User: The site on this DUF1488 family protein from Aquabacterium sp. mixes nonpolar and aromatic side chains with charged ones. How can a 91-residue minibinder cover the greasy parts while satisfying the charges it takes out of water?

The target sequence is MSFEPYFHDASATVRFWVPSGESGIGAMIGSEILTYCFRGRGDEGEPMKVYTAHRDQIHEAVLKRMAAGAREPVILKRHDLGIVGA

The starting binder is SSAKEELYRRMEEAGEEASQAPTPEERTELYFAAFDIALAYAKGDYAEALRLLKEIEEEYGDRVDGEELIETFEYHIDEAEEYLKILRELQ

The two are predicted to dock like this:
């Protein structure tokens, strides 16, 4: 089972699916995190490329949130990615 | 009745007598939809929240677990409100 990741305009998020055994976990990450927290530049606008480049780290963060008791869809925060402060 | 009351009433009615389970893909889409409804609700756009719910009912019908939909919606309302603050600051 898999979904292609995509950018959801209304929420400004990248939405994706994390494989977990025979199933998966629906999740999303805000474009603000992708643009500013993963080495974004002042001329952002490539959330899908940043997501693809850091996919393994992002998926691991989703799995940690689920282990901590989150409900789907998992909405990642800066803290989930080791990012401190603004 | 208020649009908030109508939204809850319809979510409770969705899948009252579910006859099929959603596929894993459908379940994931239903979870995303619950957050989208929560986000529209947090914006105060109750018409959009109801529109999104109607789309789910039309596409997934008897595969919607109304209780799980409400639980997911309610779990994510606070996150949706926080995310709206982020979106507004980006503008």

Advisor: The starting design uses helices 2 and 4. On helix 2, binder F32 and F35 lie against target M28 and P73, while D36 pairs with target R15. Helix 4 runs past target R71, I75 and E32. All structures and changes in binding described here are predictions, not measurements. Each mutant is made from, and compared with, the best design so far, called the reference.

User: What does Y31R do?

Advisor: It is expected to leave affinity about the same. Binder Y31, on helix 2, rests against target E72. Arginine keeps that contact and adds a salt bridge, perhaps too exposed to water to gain much. The starting design remains the reference.

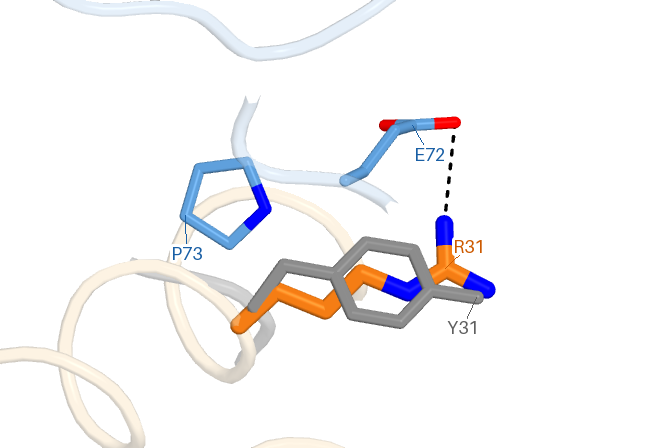
Y31R beside target E72 and P73, with the old side chain gray, the new one orange and target residues blue. Dashes in these pictures mark polar contacts in a single prediction; some don't hold up in repeat predictions, and the text doesn't count them.

User: And F32V+Y75F?

Advisor: This mutant is expected to be a far weaker binder. Binder F32 covers target R15, G26, A27, M28 and P73, and Y75 on helix 4 leans on target R71. The mutant cannot be placed reliably, so its contacts are unknown. Losing the broad ring at 32 is a plausible cause, but the mutations are not separated.

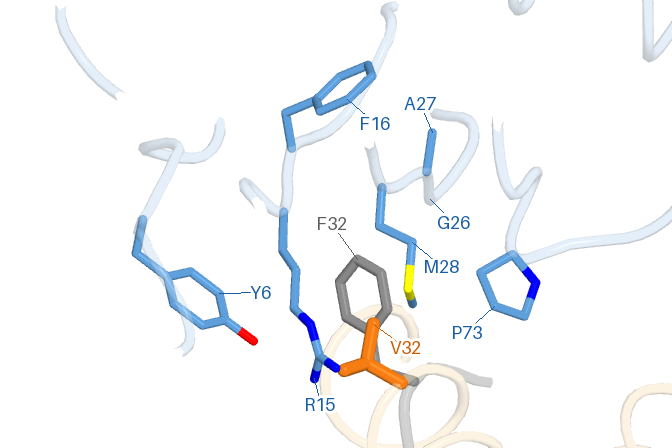
F32V among target Y6, R15, F16, G26, A27, M28 and P73.

User: What about Y31F+E68D?

Advisor: No real change in affinity is expected. Phenylalanine meets target E72 as tyrosine does, suggesting the hydroxyl is dispensable. On helix 4, binder E68 only grazes target R71, whereas D68 forms a salt bridge with it, to no evident benefit.

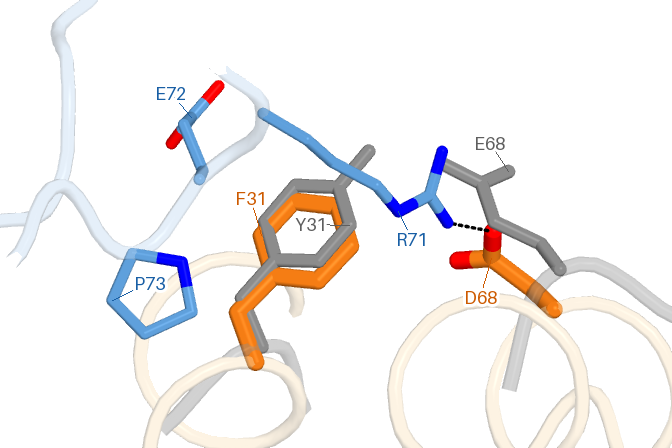
Y31F+E68D with target R71, E72 and P73.

User: How does L87F fare?

Advisor: It is expected to reduce affinity. Binder L87, late in helix 4, sits against target S11, while phenylalanine lies against target E32 instead. The larger, stiffer ring may not fit where leucine does.

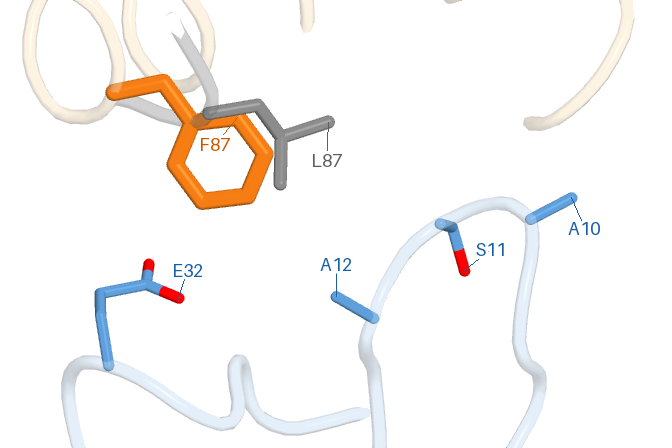
L87F near target A10, S11, A12 and E32.

User: What happens with T28S?

Advisor: The mutant is expected to bind about as well as the reference. Binder T28, on helix 2, touches target F3 and W17. Serine, lacking the methyl, gives up F3 but hydrogen bonds to W17, which binder F32 now also reaches. These changes may cancel.

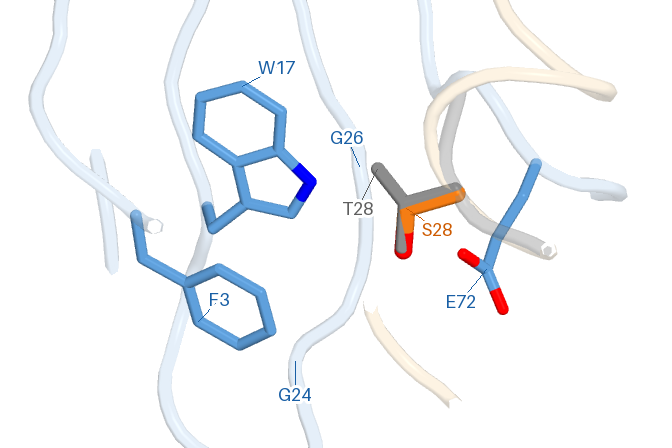
T28S with target F3, W17, G24, G26 and E72.

User: And F32Y+E79D?

Advisor: Predicted affinity holds roughly steady. Tyrosine keeps most of the packing of binder F32 and hydrogen bonds to the backbone of target F16 and A27. On helix 4, shortening E79 trades a salt bridge with target R65 and contact with I75 for a bridge to target K77. In this pairing, another aromatic ring is tolerated at 32.

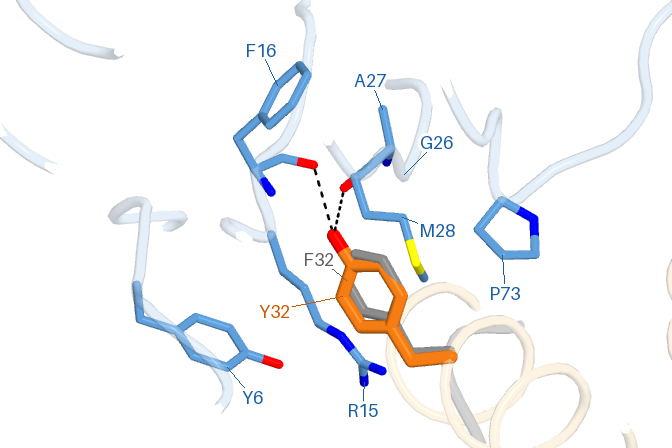
F32Y with target R15, F16, G26, A27, M28 and P73.

User: What does T72E do?

Advisor: A weaker binder is expected. Binder T72, on helix 4, only brushes the target loop from R71 to P73. Glutamate gains a salt bridge with target R71, but binder H76 loses its hydrogen bond to the target P73 backbone, and binder E79 its bridge to target R65. The new pair seems to cost more than it brings.

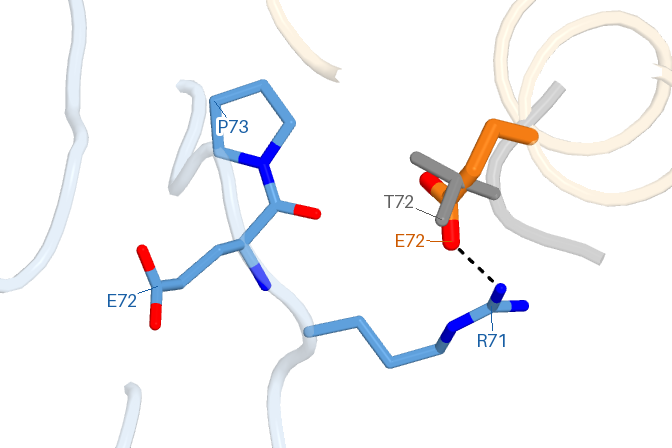
T72E beside target R71, E72 and P73.

User: What about I86E?

Advisor: It is expected to enhance affinity greatly, and becomes the reference. Binder I86, on helix 4, lies against target E32. Glutamate instead settles against target K77 and R78, making a salt bridge to R78 and a hydrogen bond to its backbone. Binder E89 also pairs with R78, and binder Y83 and L90 reach target I33, although Y83 leaves target A12 and T13, and E79 leaves target I75. The acid probably anchors this end of the helix on the basic patch.

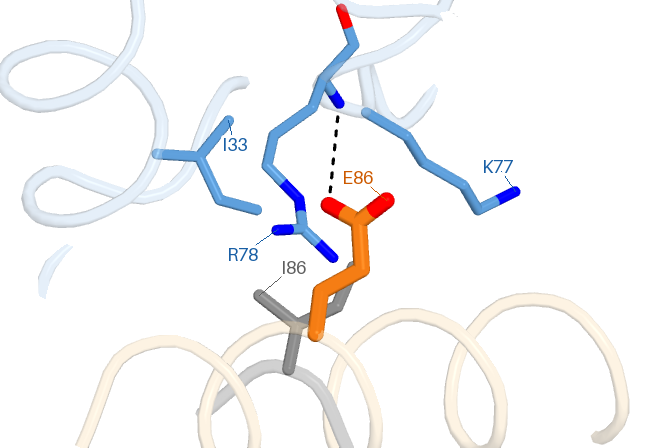
I86E with target I33, K77 and R78, the old binder laid onto the new pose.

User: From there, what does E86T do?

Advisor: This is expected to be a much weaker binder. Threonine rests on target E32, and the glutamate's links to K77 and R78 disappear. Binder E89 also loses target R78, and Y83 and L90 lose target I33. A short, neutral side chain apparently cannot hold that arrangement.

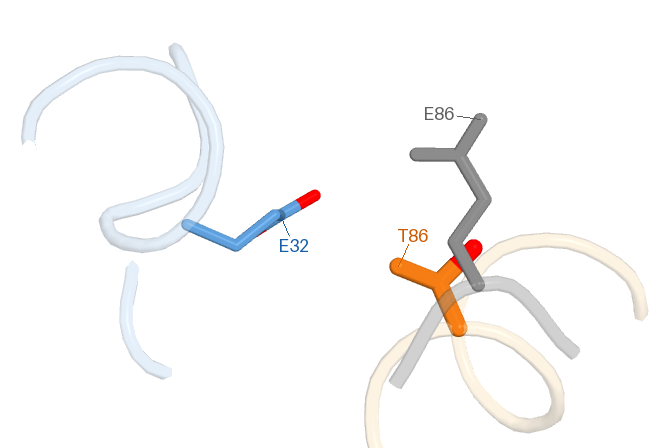
E86T near target E32, the old binder laid onto the new pose.

User: And E86F?

Advisor: A large drop in affinity is expected. The ring hardly reaches target R78 and can replace neither the salt bridge nor the hydrogen bond. Binder E82 also loses its bridge to target K77. Bulk seems no substitute for the carboxylate.

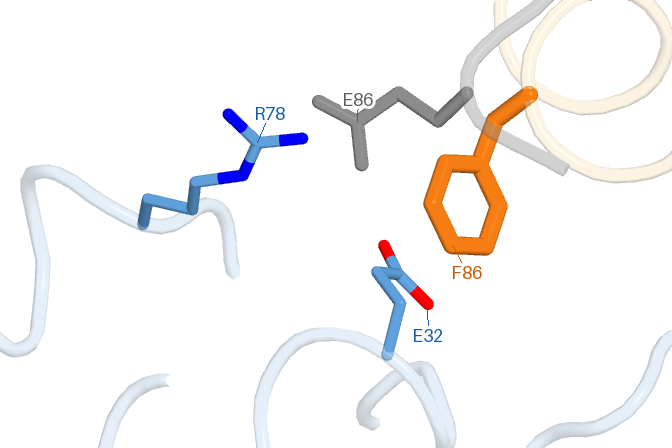
E86F with target E32 and R78, the old binder superposed on the new pose.

User: How about E82L+E86R?

Advisor: Together they are expected to reduce affinity sharply. These helix 4 glutamates pair with target K77 and R78, respectively. Afterwards L82 has no lasting contact, R86 only skims K77, and the salt bridges of binder E79 to target R65 and E89 to target R78 are gone. Removing acids and adding a positive charge probably suits this basic patch poorly, though each mutation's share is unknown.

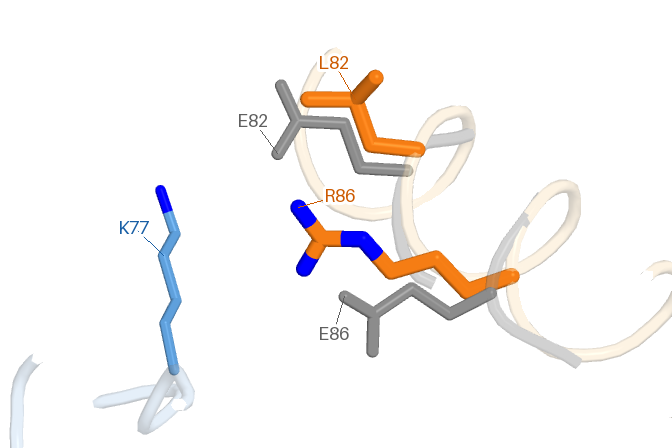
E82L+E86R near target K77, the old binder laid onto the new pose.

User: What happens with E29Q+E82N?

Advisor: This mutant is expected to be a stronger binder, and both mutations join I86E in the reference. On helix 2, binder E29 scarcely meets target F3 and Y6, whereas Q29 hydrogen bonds to Y6. N82 gives up the salt bridge to target K77. Binder T28 gains contact with target F3, and F35 with target P73. Helix 2 may sit more snugly, but neither mutation can be credited alone.

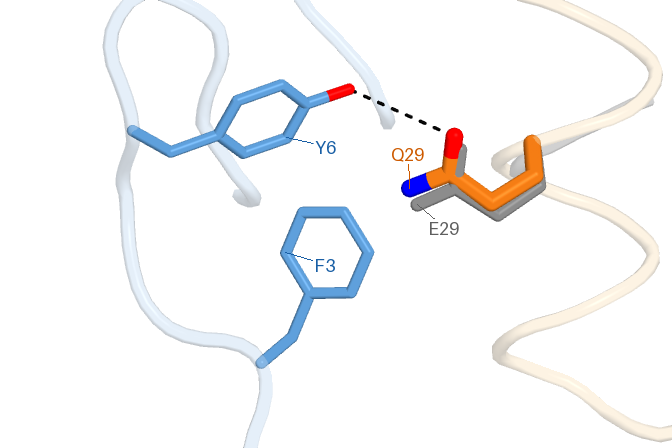
E29Q beside target F3 and Y6.

User: And Y31D+E89R?

Advisor: The pair is expected to reduce affinity. Aspartate replaces a ring lying on target E72 with a like charge close to it. Near the end of helix 4, arginine loses the bridge that binder E89 makes to target R78. The contacts just gained by binder T28 and F35 also go. Charge repulsion at either site could be responsible.

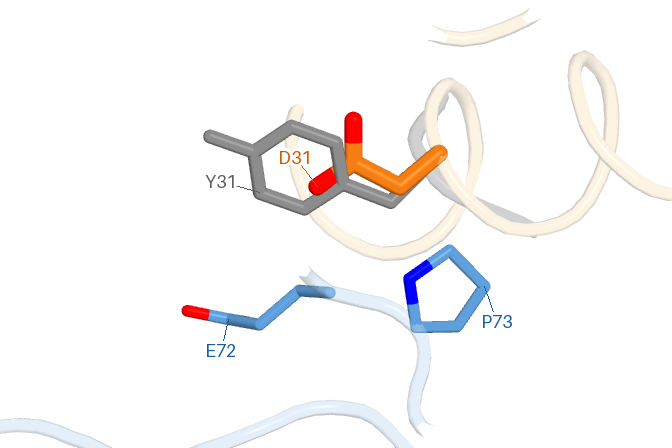
Y31D beside target E72 and P73.

User: What does F35N do?

Advisor: It is expected to make a weaker binder. Binder F35 covers target M28, P73 and I75, while asparagine reaches only P73, and neighbouring binder F32 loses target F3 and Y6. A small amide is probably a poor cover for this nonpolar surface.

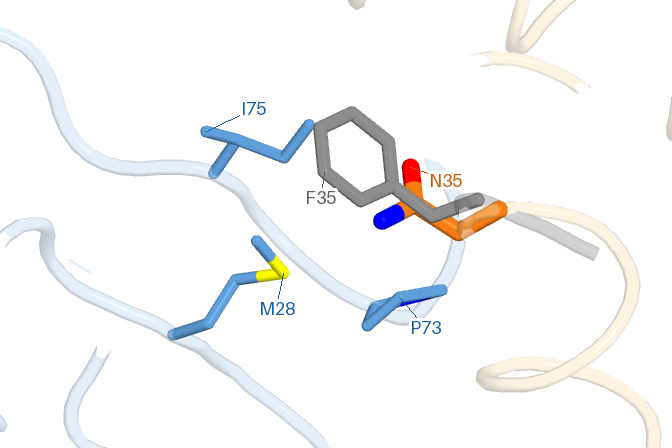
F35N with target M28, P73 and I75.

User: What about R27K+E86L?

Advisor: A far weaker binder is expected. Binder R27, on helix 2, pairs with target E72, and E86 engages target I33, K77 and R78. Neither replacement keeps a stable hold on the target. The other mutants at 86 suggest that losing glutamate could be enough, leaving the effect of lysine unclear.

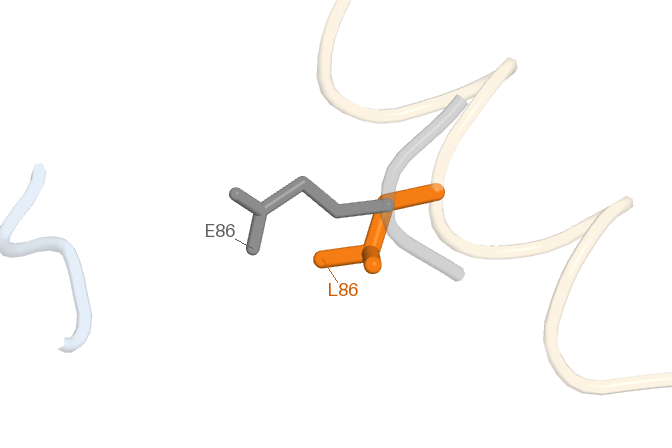
E86L, the old binder laid onto the new pose, with no target residue close enough to draw.

User: How does Q29E+F35Y fare?

Advisor: It is expected to lower affinity. The local contacts do not explain why: binder E29 still hydrogen bonds to target Y6, and Y35 still covers target M28, P73 and I75. Farther off, binder Y83 loses target G30 and I33, and L90 also loses I33. The restored charge, the added hydroxyl or both may shift the fit.

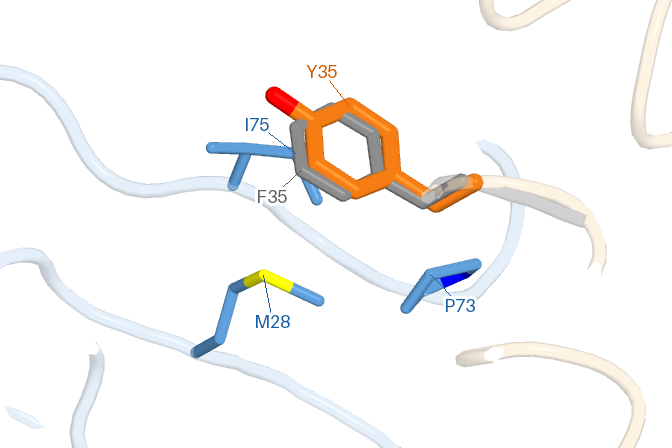
F35Y with target M28, P73 and I75.

User: And E25L?

Advisor: Affinity is expected to stay much the same, so the mutation is not kept. Binder E25, early in helix 2, makes only glancing contact with target S2 and F3 in the reference. Leucine lies against F3, perhaps too near the rim to matter.

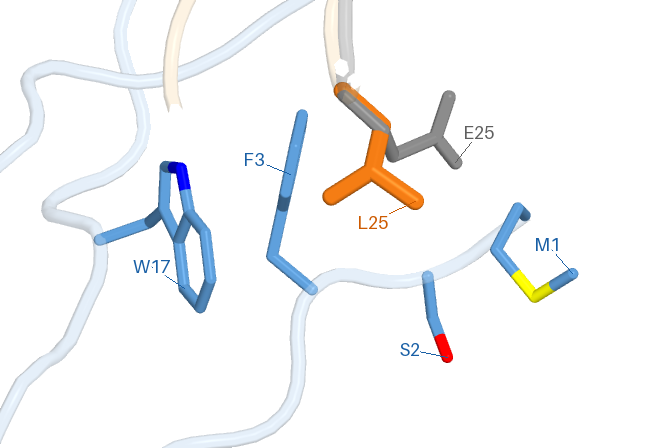
E25L near target M1, S2, F3 and W17.

User: What does F32L do?

Advisor: It is expected to reduce affinity greatly. Binder F32 spans target F3, Y6, R15, G26, A27, M28 and P73, and leucine retains only P73. Since leucine is also hydrophobic, the ring's size and flatness probably matter, consistent with the mutants carrying valine and tyrosine here.

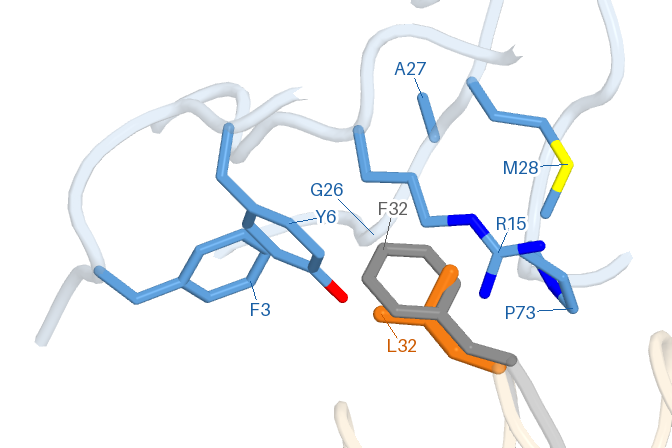
F32L among target F3, Y6, R15, G26, A27, M28 and P73.

User: What about E71R?

Advisor: The mutant is expected to be neither a stronger nor a weaker binder. Binder E71, on helix 4, pairs with target R71, and the mutation puts a like charge there instead. Binder E68 takes over the salt bridge, which may compensate. The reference is unchanged.

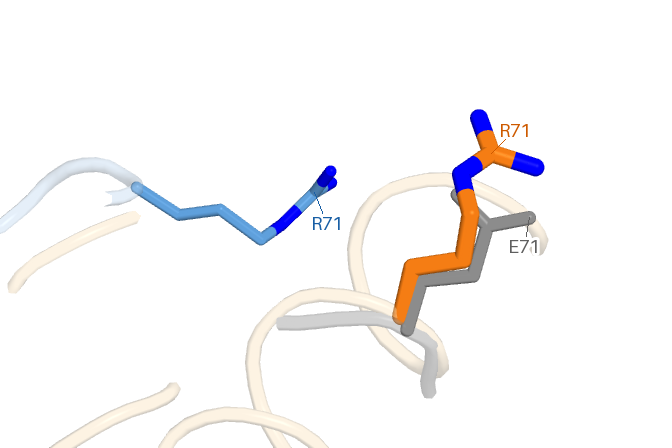
Binder mutation E71R beside target R71.

User: Which design is best overall, and what does this target want?

Advisor: The best carries E29Q+E82N+I86E and is expected to be a far stronger binder than the start, with a confidently modelled interface.

Its sequence is SSAKEELYRRMEEAGEEASQAPTPEERTQLYFAAFDIALAYAKGDYAEALRLLKEIEEEYGDRVDGEELIETFEYHIDEAENYLKELRELQ

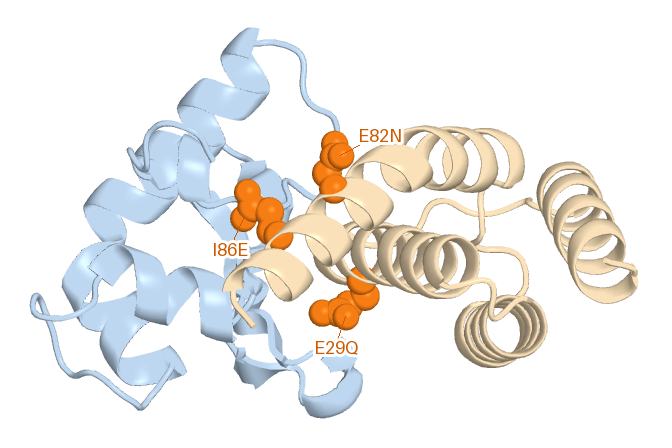
The final complex, with the target pale blue, the binder pale orange and side chains that differ from the start as orange spheres.

On helix 2, the predictions favor an aromatic ring at binder 32, lying across the target strand from G26 to M28, and phenylalanine at 35 over target M28, P73 and I75. On helix 4, they favor glutamate at 86, engaging both the side chain and backbone of target R78, with binder E89 sharing that arginine and Y83 and L90 covering target I33. The neutral amides Q29 and N82 are favored as a pair.

Binder positions 25, 28, 31 and 71 tolerate some change, and an extra salt bridge to target R71 or E72 brings no predicted gain. The predictions argue against smaller aliphatic residues at 32, a small polar residue at 35, glutamate at 72, phenylalanine at 87, and the combination of an acid at 31 with a base at 89. At 86, every neutral or positive alternative tried belongs to a design expected to bind far more weakly.